# Mutations in an antibody Fv against a bacterial protein of CAZy family GH39

The target, a bacterial GH39 protein or possibly one domain of it: MAAHVYLSPYYFSKLFKKYQGIGFNAWVNHQRMVSAKELLCHSDWSIASIARNLGFSQTSYFCKVFRQAYQVTPQAYRQQINARSQTEPF

The starting Fv, numbered sequentially along each of its heavy and light chains: VH: EVQLEESGPELVRPGTSVKISCKASGYIFIFNTIGWVKQRPGHGFEWIGDISPQDGMTTNNEKFRGKAILTADTSSSTAYMQLSSLTSEDSAVYFCARGNKELGGKDYWGQGTSVTVSS VL: DIVLTQAAFSNPVTLGASASISCRSSKSLLDSDGITYLYWYLQKPGQSPQLLIYQASNRASGAPDRFSGSGSGTDFTLRISRVEAEDVGVYYCAQNLDLPVTFGGGTKLEIK

Predicted structure:
């Protein structure tokens, strides 16, 4: 159990950037997109339900972030993965 | 300045494989996708696929299943495309291109790699 | 697959005049996010393609302000005001709404 130490959000973000090489928000967004890929592959949840589960208040913003990361819509990605599971992998 | 430098022209025999490189500079490599596009006279442009170097995810054109394999090496900021079981239909110019993160589209392109498959 | 249709040649234009290049899509390129996923590229002779227009109507960095894009849904137009000799090349539309990503066949700009 870590000791209870108060860190200001500014100091935490600066320290995180120093050791990870990227900002904390960019790292969090990447983790959300990794989770989105898992849900797209392994669930039948709607795109809206996935967005809500990952903490996006608007589905359109989730779709924008996903497309910025991967240059493909969440739905198109799911369709490709579903086609792959019915054929040989790449 | 953003630059994508592709490997040089390839003259190869049918049935062999070739691996084309695309070395990126001038930006943080893992933040943008790299796409690959084939150009032949009479066939225009055909999209082959995209790769995200951050996690290795690819999106692929099913027409190139078993033909093209996309990889990336973050330590060298280099994307690769391997073409296998080459035939004359694979003779083309192959471009790599960077996906624009915010706006989409391919905002920077390599110079193209000519692949010629001859007997 | 989404098919993008372009005429192979533009109507010939004189230097300094305007030109228009059309692209028709087999499916609406307007997504539920309010964005139209239509892109225009120019490939000058012997060169790599360059992005001119993103999302149907927005000019890419480095594209001259004489280039503009318009259209909605399935019908799109690239307009070139005051055509210059350096504008010679083949203009391609492309869509990134659905996989596979597809390109139009290209329209060669002809100057009288």
């Amino acid at each position: 159990m870590a000791a209870h130490v108060y860190l200001s959000p500014y100091y935490f973000s600066k320290l995180f950037k120093k050791y990870q090489g990227i900002g904390f928000n960019a790292w969090v967004n990447h983790q959300r997109m990794v989770s989105a890929k898992e849900l797209l592959c392994h669930s039948d949840w709607s795109i809206a339900s996935i967005a809500r589960n990952l903490g996006f208040s608007q589905t359109s913003y989730f779709c924008k972030v996903f497309r910025q990361a991967y240059q493909v819509t969440p739905q198109a990605y799911r369709q490709q993965i579903n086609a792959r599971s019915q054929t040989e992998p790449f | 300045e953003v630059q994508l430098e592709e490997s040089g022209p390839e003259l190869v025999r049918p049935g062999t494989s070739v691996k084309i490189s695309c070395k990126a500079s001038g930006y943080i490599f893992i933040f943008n996708t790299i796409g690959w596009v084939k150009q032949r006279p009479g066939h225009g442009f055909e999209w082959i696929g995209d790769i995200s170097p951050q996690d290795g995810m690819t999106t692929n054109n099913e027409k190139f299943r078993g033909k093209a394999i996309l990889t990336a090496d973050t330590s060298s900021s280099t994307a690769y495309m391997q073409l296998s079981s080459l035939t004359s239909e694979d003779s083309a110019v192959y471009f790599c291109a960077r996906g624009n993160k915010e706006l989409g589209g391919k905002d920077y392109w390599g110079q193209g790699t000519s692949v010629t498959v001859s007997s | 697959d989404i098919v993008l249709t372009q005429a192979a040649f533009s109507n010939p234009v004189t230097l300094g005049a305007s030109a228009s290049i059309s692209c028709r899509s087999s499916k609406s390129l307007l997504d539920s996010d309010g964005i139209t996923y239509l892109y225009w590229y120019l490939q000058k002779p012997g060169q790599s393609p360059q992005l001119l227009i993103y999302q149907a109507s927005n000019r890419a960095s480095g594209a001259p302000d004489r280039f503009s894009g318009s259209g909605s849904g399935t019908d799109f137009t690239l307009r070139i005001s005051r055509v210059e000799a350096e504008d010679v090349g083949v203009y391609y539309c492309a869509q990134n709404l659905d996989l596979p990503v597809t390109f139009g066949g290209g329209t060669k700009l002809e100057i009288k």

All structures and binding outcomes here were predicted by computation, and none came from an assay.

1. The first candidate combined D to L at heavy position 50, in CDR-H2, with D to L at light position 31, in CDR-L1. Relative to the starting design, the first incumbent, the pair was predicted to disfavor complex formation. Each mutation exchanged a negative charge for a hydrophobic branch. Neither design had a reliable placement on the target, so the loss could not be traced to a contact or to one mutation.

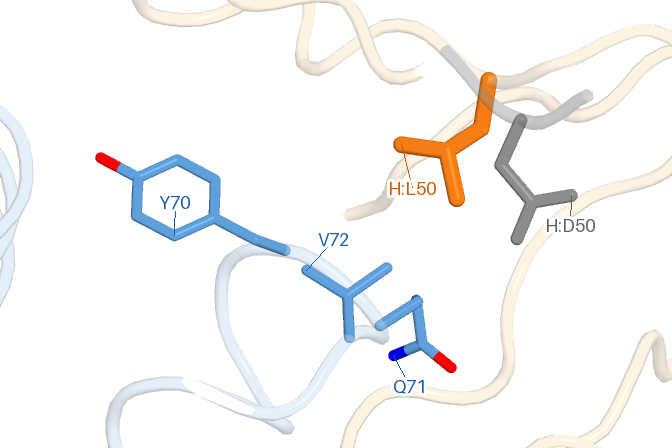
D to L at heavy position 50, with the old side chain gray, the new one orange and target Y70, Q71 and V72 blue. The close-ups each come from a single predicted structure, whose polar contacts are dashed; only those that persist from model to model count as bonds in the text.

2. With L to P at light position 99, in CDR-L3, the target was engaged less well in the model than by the incumbent. Proline has a shorter reach than leucine and constrains the backbone. Either property might have mattered, but the binding geometry remained uncertain.

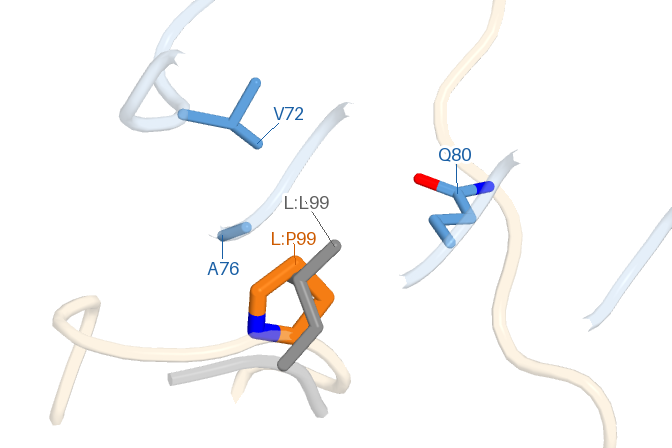
L to P at light position 99, with target V72, A76 and Q80.

3. The mutation D to Q at heavy position 55, in CDR-H2, reduced predicted binding. Glutamine kept the capacity for hydrogen bonding but was longer and uncharged. The result suggested a use for the aspartate's charge or size, although no dependable structure showed a partner for it at this stage.

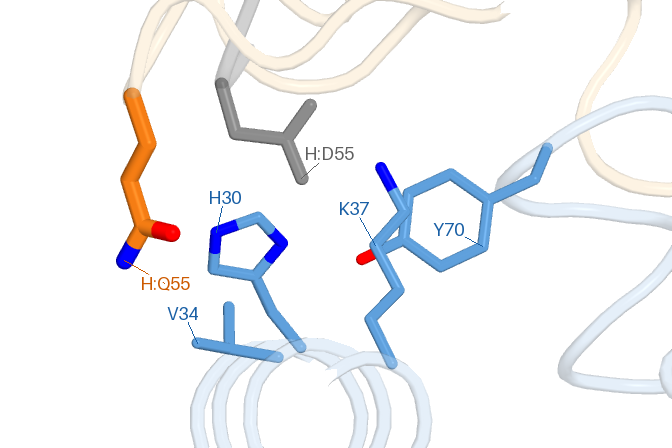
D to Q at heavy position 55, with target H30, V34, K37 and Y70.

4. Relative to the incumbent, M to L at heavy position 57, also in CDR-H2, seemed to leave predicted complex formation essentially unaffected. The two side chains are hydrophobic and similar in volume, which may explain the tolerance. The complex was still poorly defined, and methionine was retained.

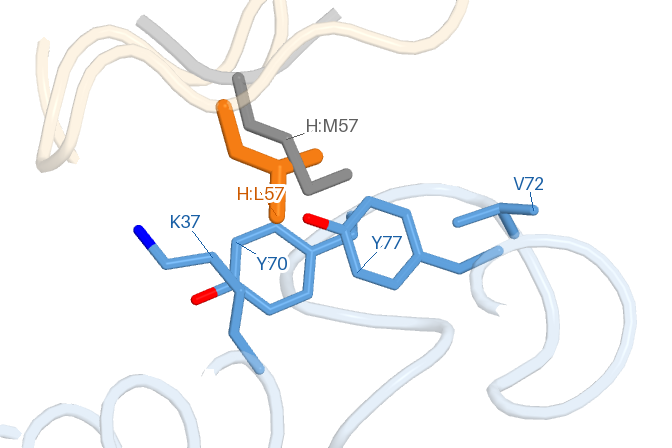
M to L at heavy position 57, with target K37, Y70, V72 and Y77.

5. With Y to F at light position 37, in CDR-L1, the candidate was predicted to engage the target about as well as the incumbent. The mutation removed only the ring's hydroxyl. Since neither design settled into a clear orientation, this said little about the group's value in a formed interface. Tyrosine stayed.

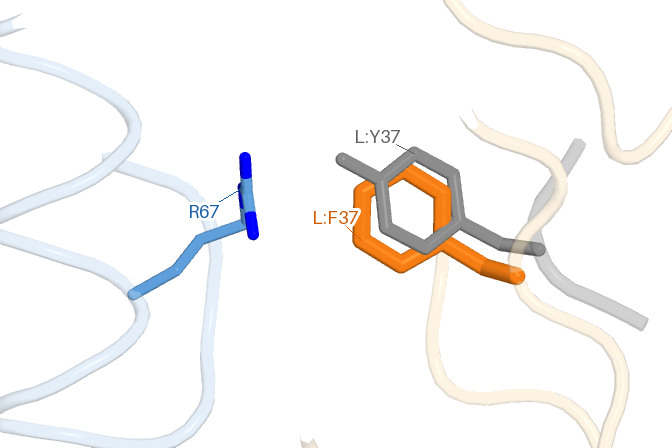
Y to F at light position 37, with target R67.

6. The mutation G to I at heavy position 104, in CDR-H3, greatly boosted predicted binding. The Fv now took up a well-defined position, with heavy I104 lying against R67 and Q68 on a target helix. Arginine and glutamine have polar ends, but their carbon stems offer a surface for hydrophobic packing. Isoleucine plausibly supplied an anchor there, and may also have restricted a loop that glycine had left flexible. This candidate became the incumbent.

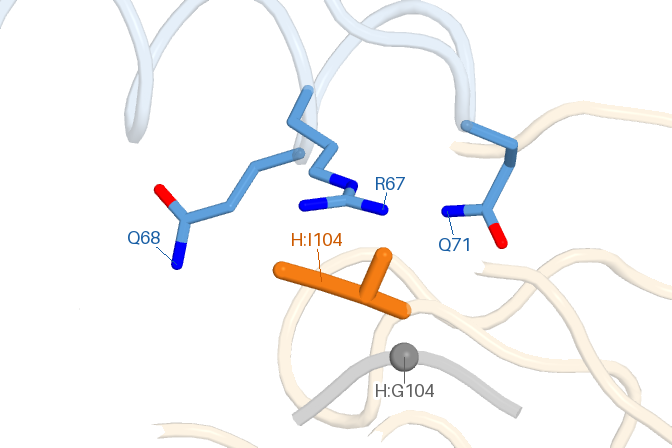
G to I at heavy position 104, with target R67, Q68 and Q71.

7. The next candidate carried F to L at heavy position 31, in CDR-H1, and D to W at heavy position 55. Together they were predicted to disfavor complex formation strongly, and the defined binding geometry was lost. In the incumbent, heavy F31 rested against target I22 and H30. Heavy D55 formed a salt bridge with target K37, and both packed against and hydrogen-bonded to target Y70. Leucine offered less surface than the ring, while tryptophan put a bulky, neutral group in place of a small acid. Either could have been responsible.

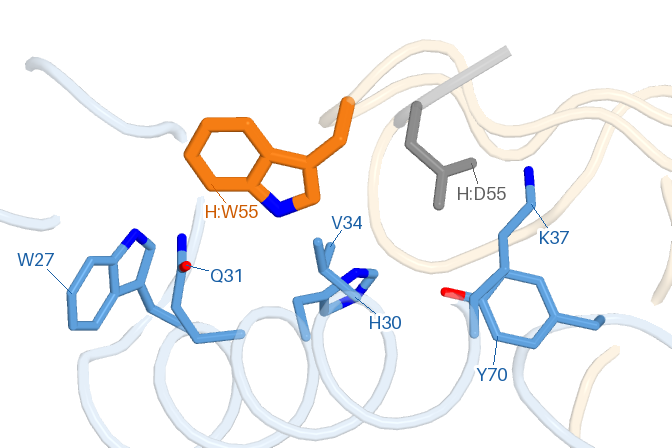
D to W at heavy position 55, with target W27, H30, Q31, V34, K37 and Y70.

8. With T to I at heavy position 58, in CDR-H2, and L to A at light position 97, in CDR-L3, modelled engagement was better than the incumbent's. Heavy T58 had hydrogen-bonded to target R84, whereas isoleucine only grazed target Y77 and Q80. Light L97 had made a backbone hydrogen bond to target R67, which alanine merely brushed. These local changes did not explain the gain. Elsewhere, however, heavy D55 came to lie against target V34, and heavy framework residue R65 packed on target R84 and formed a salt bridge with target E88. A small resettling of the Fv may therefore have outweighed the lost bonds. Both mutations were carried forward, their separate effects unknown.

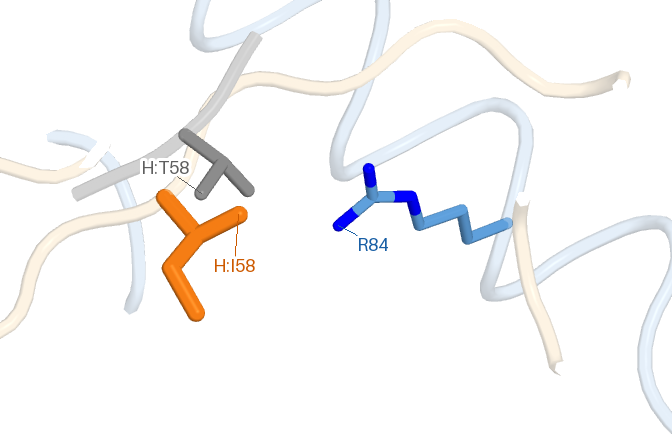
T to I at heavy position 58, with target R84.

9. Pairing Y to D at heavy position 27, in CDR-H1, with D to Y at light position 31 reduced predicted binding. Heavy position 27 made no lasting target contact in either form. Light D31 had formed a salt bridge with target R67, and tyrosine replaced this with packing on R67 and target T73. The bridge from light D33 to R67 disappeared as well, while heavy F31 gained target Y19 but lost H30. Depriving the arginine of its acidic partners was a likely cost, though an indirect effect of the heavy mutation could not be excluded.

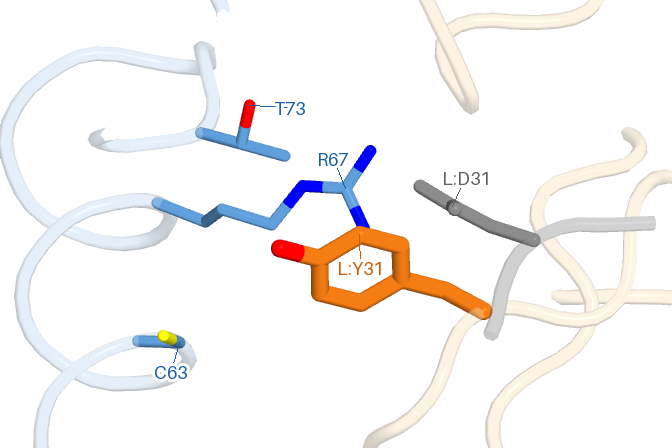
D to Y at light position 31, with target C63, R67 and T73.

10. Relative to the incumbent, Y to F at heavy position 27 together with Y to R at light position 37 seemed to disfavor complex formation greatly, and the prediction no longer gave a credible complex. Light Y37 had packed against target R67 and hydrogen-bonded to it. An arginine there would bring positive charge beside positive charge. Repulsion was thus a more plausible cause than the loss of a hydroxyl from heavy Y27, which had no persistent target contact, but the mutations were not tested apart.

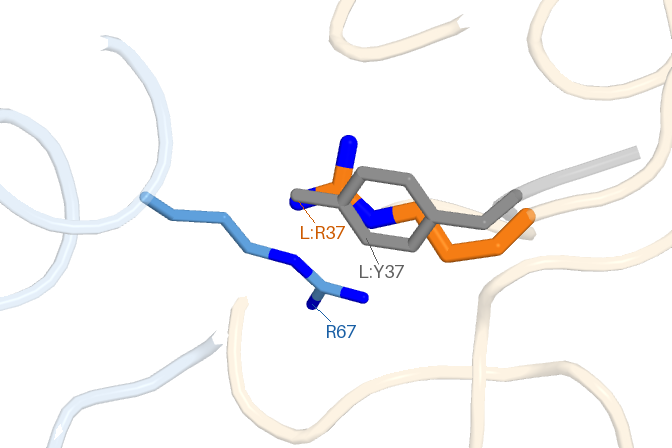
Y to R at light position 37, with target R67.

11. With Q to Y at heavy position 54, in CDR-H2, the target was engaged better in the model than by the incumbent. Glutamine had packed against target H30 and V34. Tyrosine kept those contacts, extended along the same helix to W27 and Q31, and hydrogen-bonded to Q31. A broad ring with a polar tip appeared well suited to this mixture of aromatic, aliphatic and amide surfaces. The candidate became the incumbent.

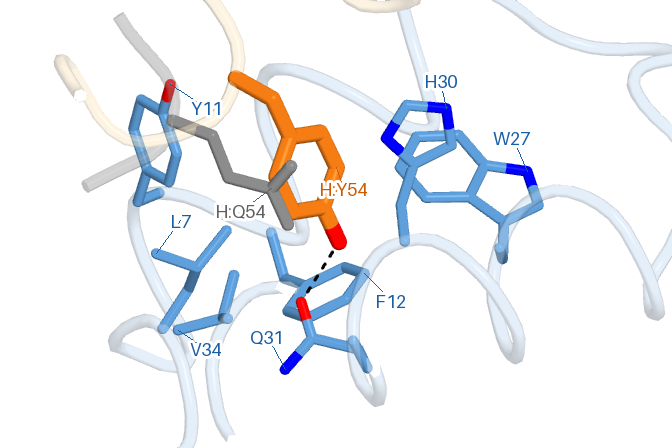
Q to Y at heavy position 54, with target L7, Y11, F12, W27, H30, Q31 and V34.

12. The mutation M to F at heavy position 57 lowered predicted binding. Phenylalanine touched the same target residues as methionine, K37, Y70 and Y77, and heavy E62 even gained packing on target R84, so the contacts did not account for the decline. Since leucine had been tolerated, albeit in a poorly defined complex, the site may have accommodated an aliphatic chain more easily than a larger, rigid ring.

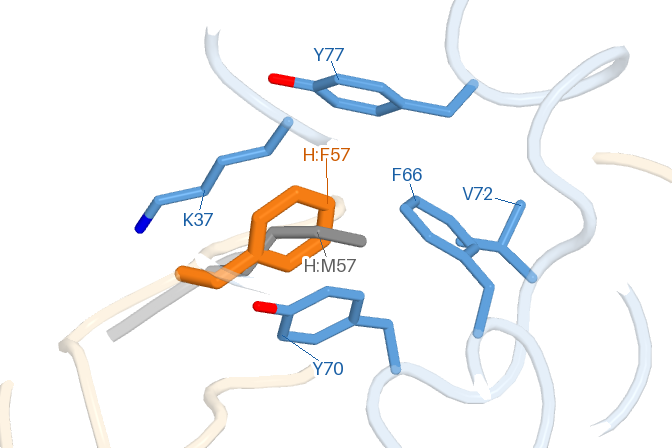
M to F at heavy position 57, with target K37, F66, Y70, V72 and Y77.

13. The combination of F to W at heavy position 31 and Y to G at light position 37 was predicted to favor complex formation over the incumbent. Tryptophan lay against target I22, A26, W27 and H30, as phenylalanine by then did, and its larger ring may have covered that patch more fully. Glycine gave up the tyrosine's packing and hydrogen bond with target R67, keeping only a marginal contact. Meanwhile light D33 and I35 gained packing on target K64, and heavy K101 gained a hydrogen bond to target H30. Removing the tyrosine may have let CDR-L1 settle closer, but neither mutation could be credited alone. Both entered the incumbent.

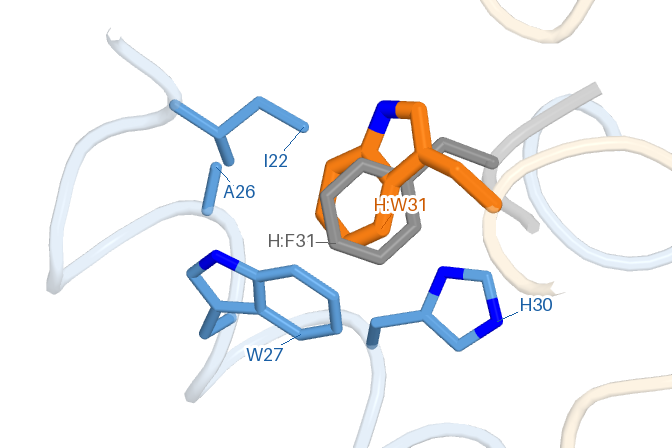
F to W at heavy position 31, with target I22, A26, W27 and H30.

14. With D to S at heavy position 55, predicted engagement was far worse than the incumbent's, and no reliable binding geometry remained. Serine could not reproduce the salt bridge to target K37, and was probably too short to preserve the hydrogen bond to Y70 and the packing on V34 and Y70. Glutamine, tryptophan and serine differed widely in size, yet all lacked the charge and all appeared in poorer candidates. This pointed to the carboxylate as the important feature.

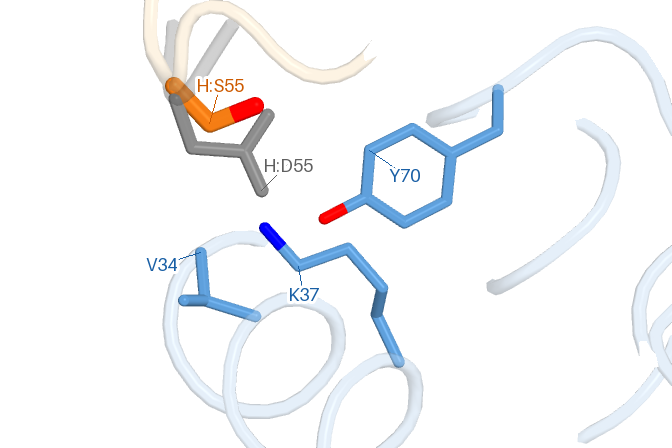
D to S at heavy position 55, laid onto the earlier design's pose, with target V34, K37 and Y70.

15. The mutation G to R at heavy position 99, in CDR-H3, sharply reduced predicted binding and left the complex ill defined. Glycine had made only glancing contact with Q71, in a target loop. Its value may have lain in leaving room, since a long, charged side chain could crowd Q71 or distort CDR-H3.

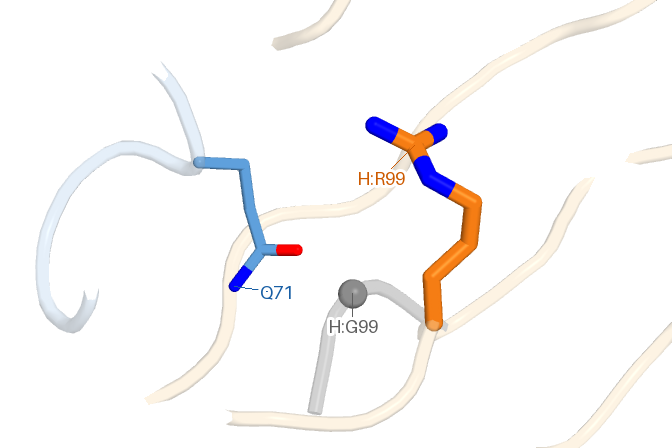
G to R at heavy position 99, laid onto the earlier design's pose, with target Q71.

16. Relative to the incumbent, W to F at heavy position 31 together with I to L at heavy position 104 was predicted to disfavor complex formation strongly. Phenylalanine kept target I22 and H30 but lost A26 and W27, and leucine kept target R67 but lost Q68. Heavy Y54 also parted from target W27, heavy K101 lost its hydrogen bond to H30, and heavy G105 lost its backbone hydrogen bond to Q71. Two conservative mutations thus appeared to loosen a wide area. Phenylalanine had served in earlier incumbents, which cast some suspicion on leucine's different branching without isolating it.

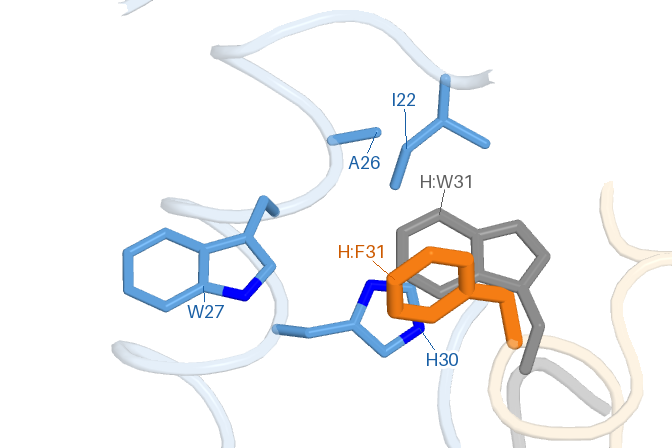
W to F at heavy position 31, with target I22, A26, W27 and H30.

17. With I to E at heavy position 104, the target was engaged far less well in the model than by the incumbent. Glutamate packed on target R67 and formed a salt bridge with it, but lost Q68. The backbone hydrogen bond from heavy G105 to target Q71 also went, as did the packing of light D33 and I35 on target K64. The new charge pair evidently did not compensate, perhaps because R67 already had acidic partners and a carboxylate is costly to remove from water. Together with the glycine and leucine variants, this suggested that the site depended on isoleucine's shape as well as its hydrophobicity.

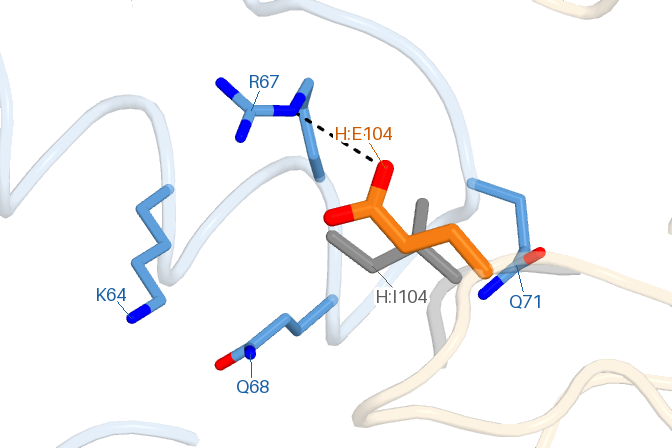
I to E at heavy position 104, with target K64, R67, Q68 and Q71.

The best design overall was candidate 13, predicted to bind far better than the start and with a confidently modelled interface. It carried heavy W31, Y54, I58 and I104, and light G37 and A97.

Its sequence: VH: EVQLEESGPELVRPGTSVKISCKASGYIFIWNTIGWVKQRPGHGFEWIGDISPYDGMITNNEKFRGKAILTADTSSSTAYMQLSSLTSEDSAVYFCARGNKELIGKDYWGQGTSVTVSS VL: DIVLTQAAFSNPVTLGASASISCRSSKSLLDSDGITGLYWYLQKPGQSPQLLIYQASNRASGAPDRFSGSGSGTDFTLRISRVEAEDVGVYYCAQNADLPVTFGGGTKLEIK

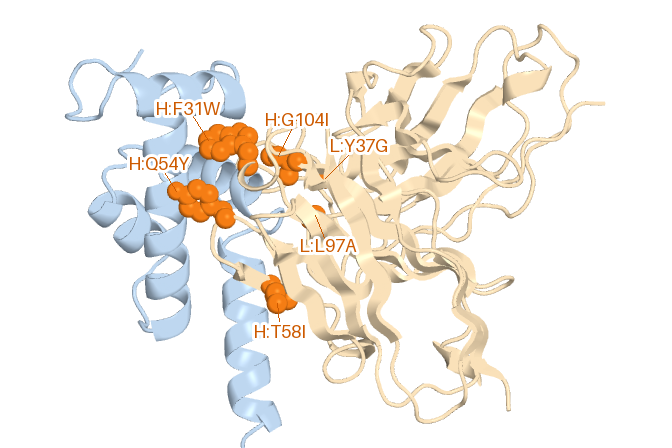
The whole final complex, with the target pale blue, the binder pale orange and the side chains that differ from the start as orange spheres.

For this target, the predictions favored a branched hydrophobic anchor, specifically isoleucine, at heavy position 104 against target R67 and Q68. They favored large aromatics on the patch running from target I22 to V34, with tryptophan at heavy 31 and tyrosine at heavy 54, supported by heavy I28 and I30 against target Y19. The preferred acids were heavy D55, facing target K37 and Y70, and light D31 and D33, facing R67. Aliphatic side chains suited heavy 57, against target K37, Y70 and Y77, and light 99, where leucine met V72, A76 and Q80. Backbone hydrogen bonds from CDR-H3 to target Q71, and framework salt bridges from heavy E62 and R65 to target R84 and E88, added to the modelled interface.

The predictions argued against removing the charge at heavy 55, placing an acid at heavy 104, replacing the glycine at heavy 99 with arginine, or introducing phenylalanine at heavy 57 or proline at light 99. Less directly, because the evidence came from paired mutations, they also argued against removing the acid at light 31 or putting a positive charge at light 37, both beside target R67.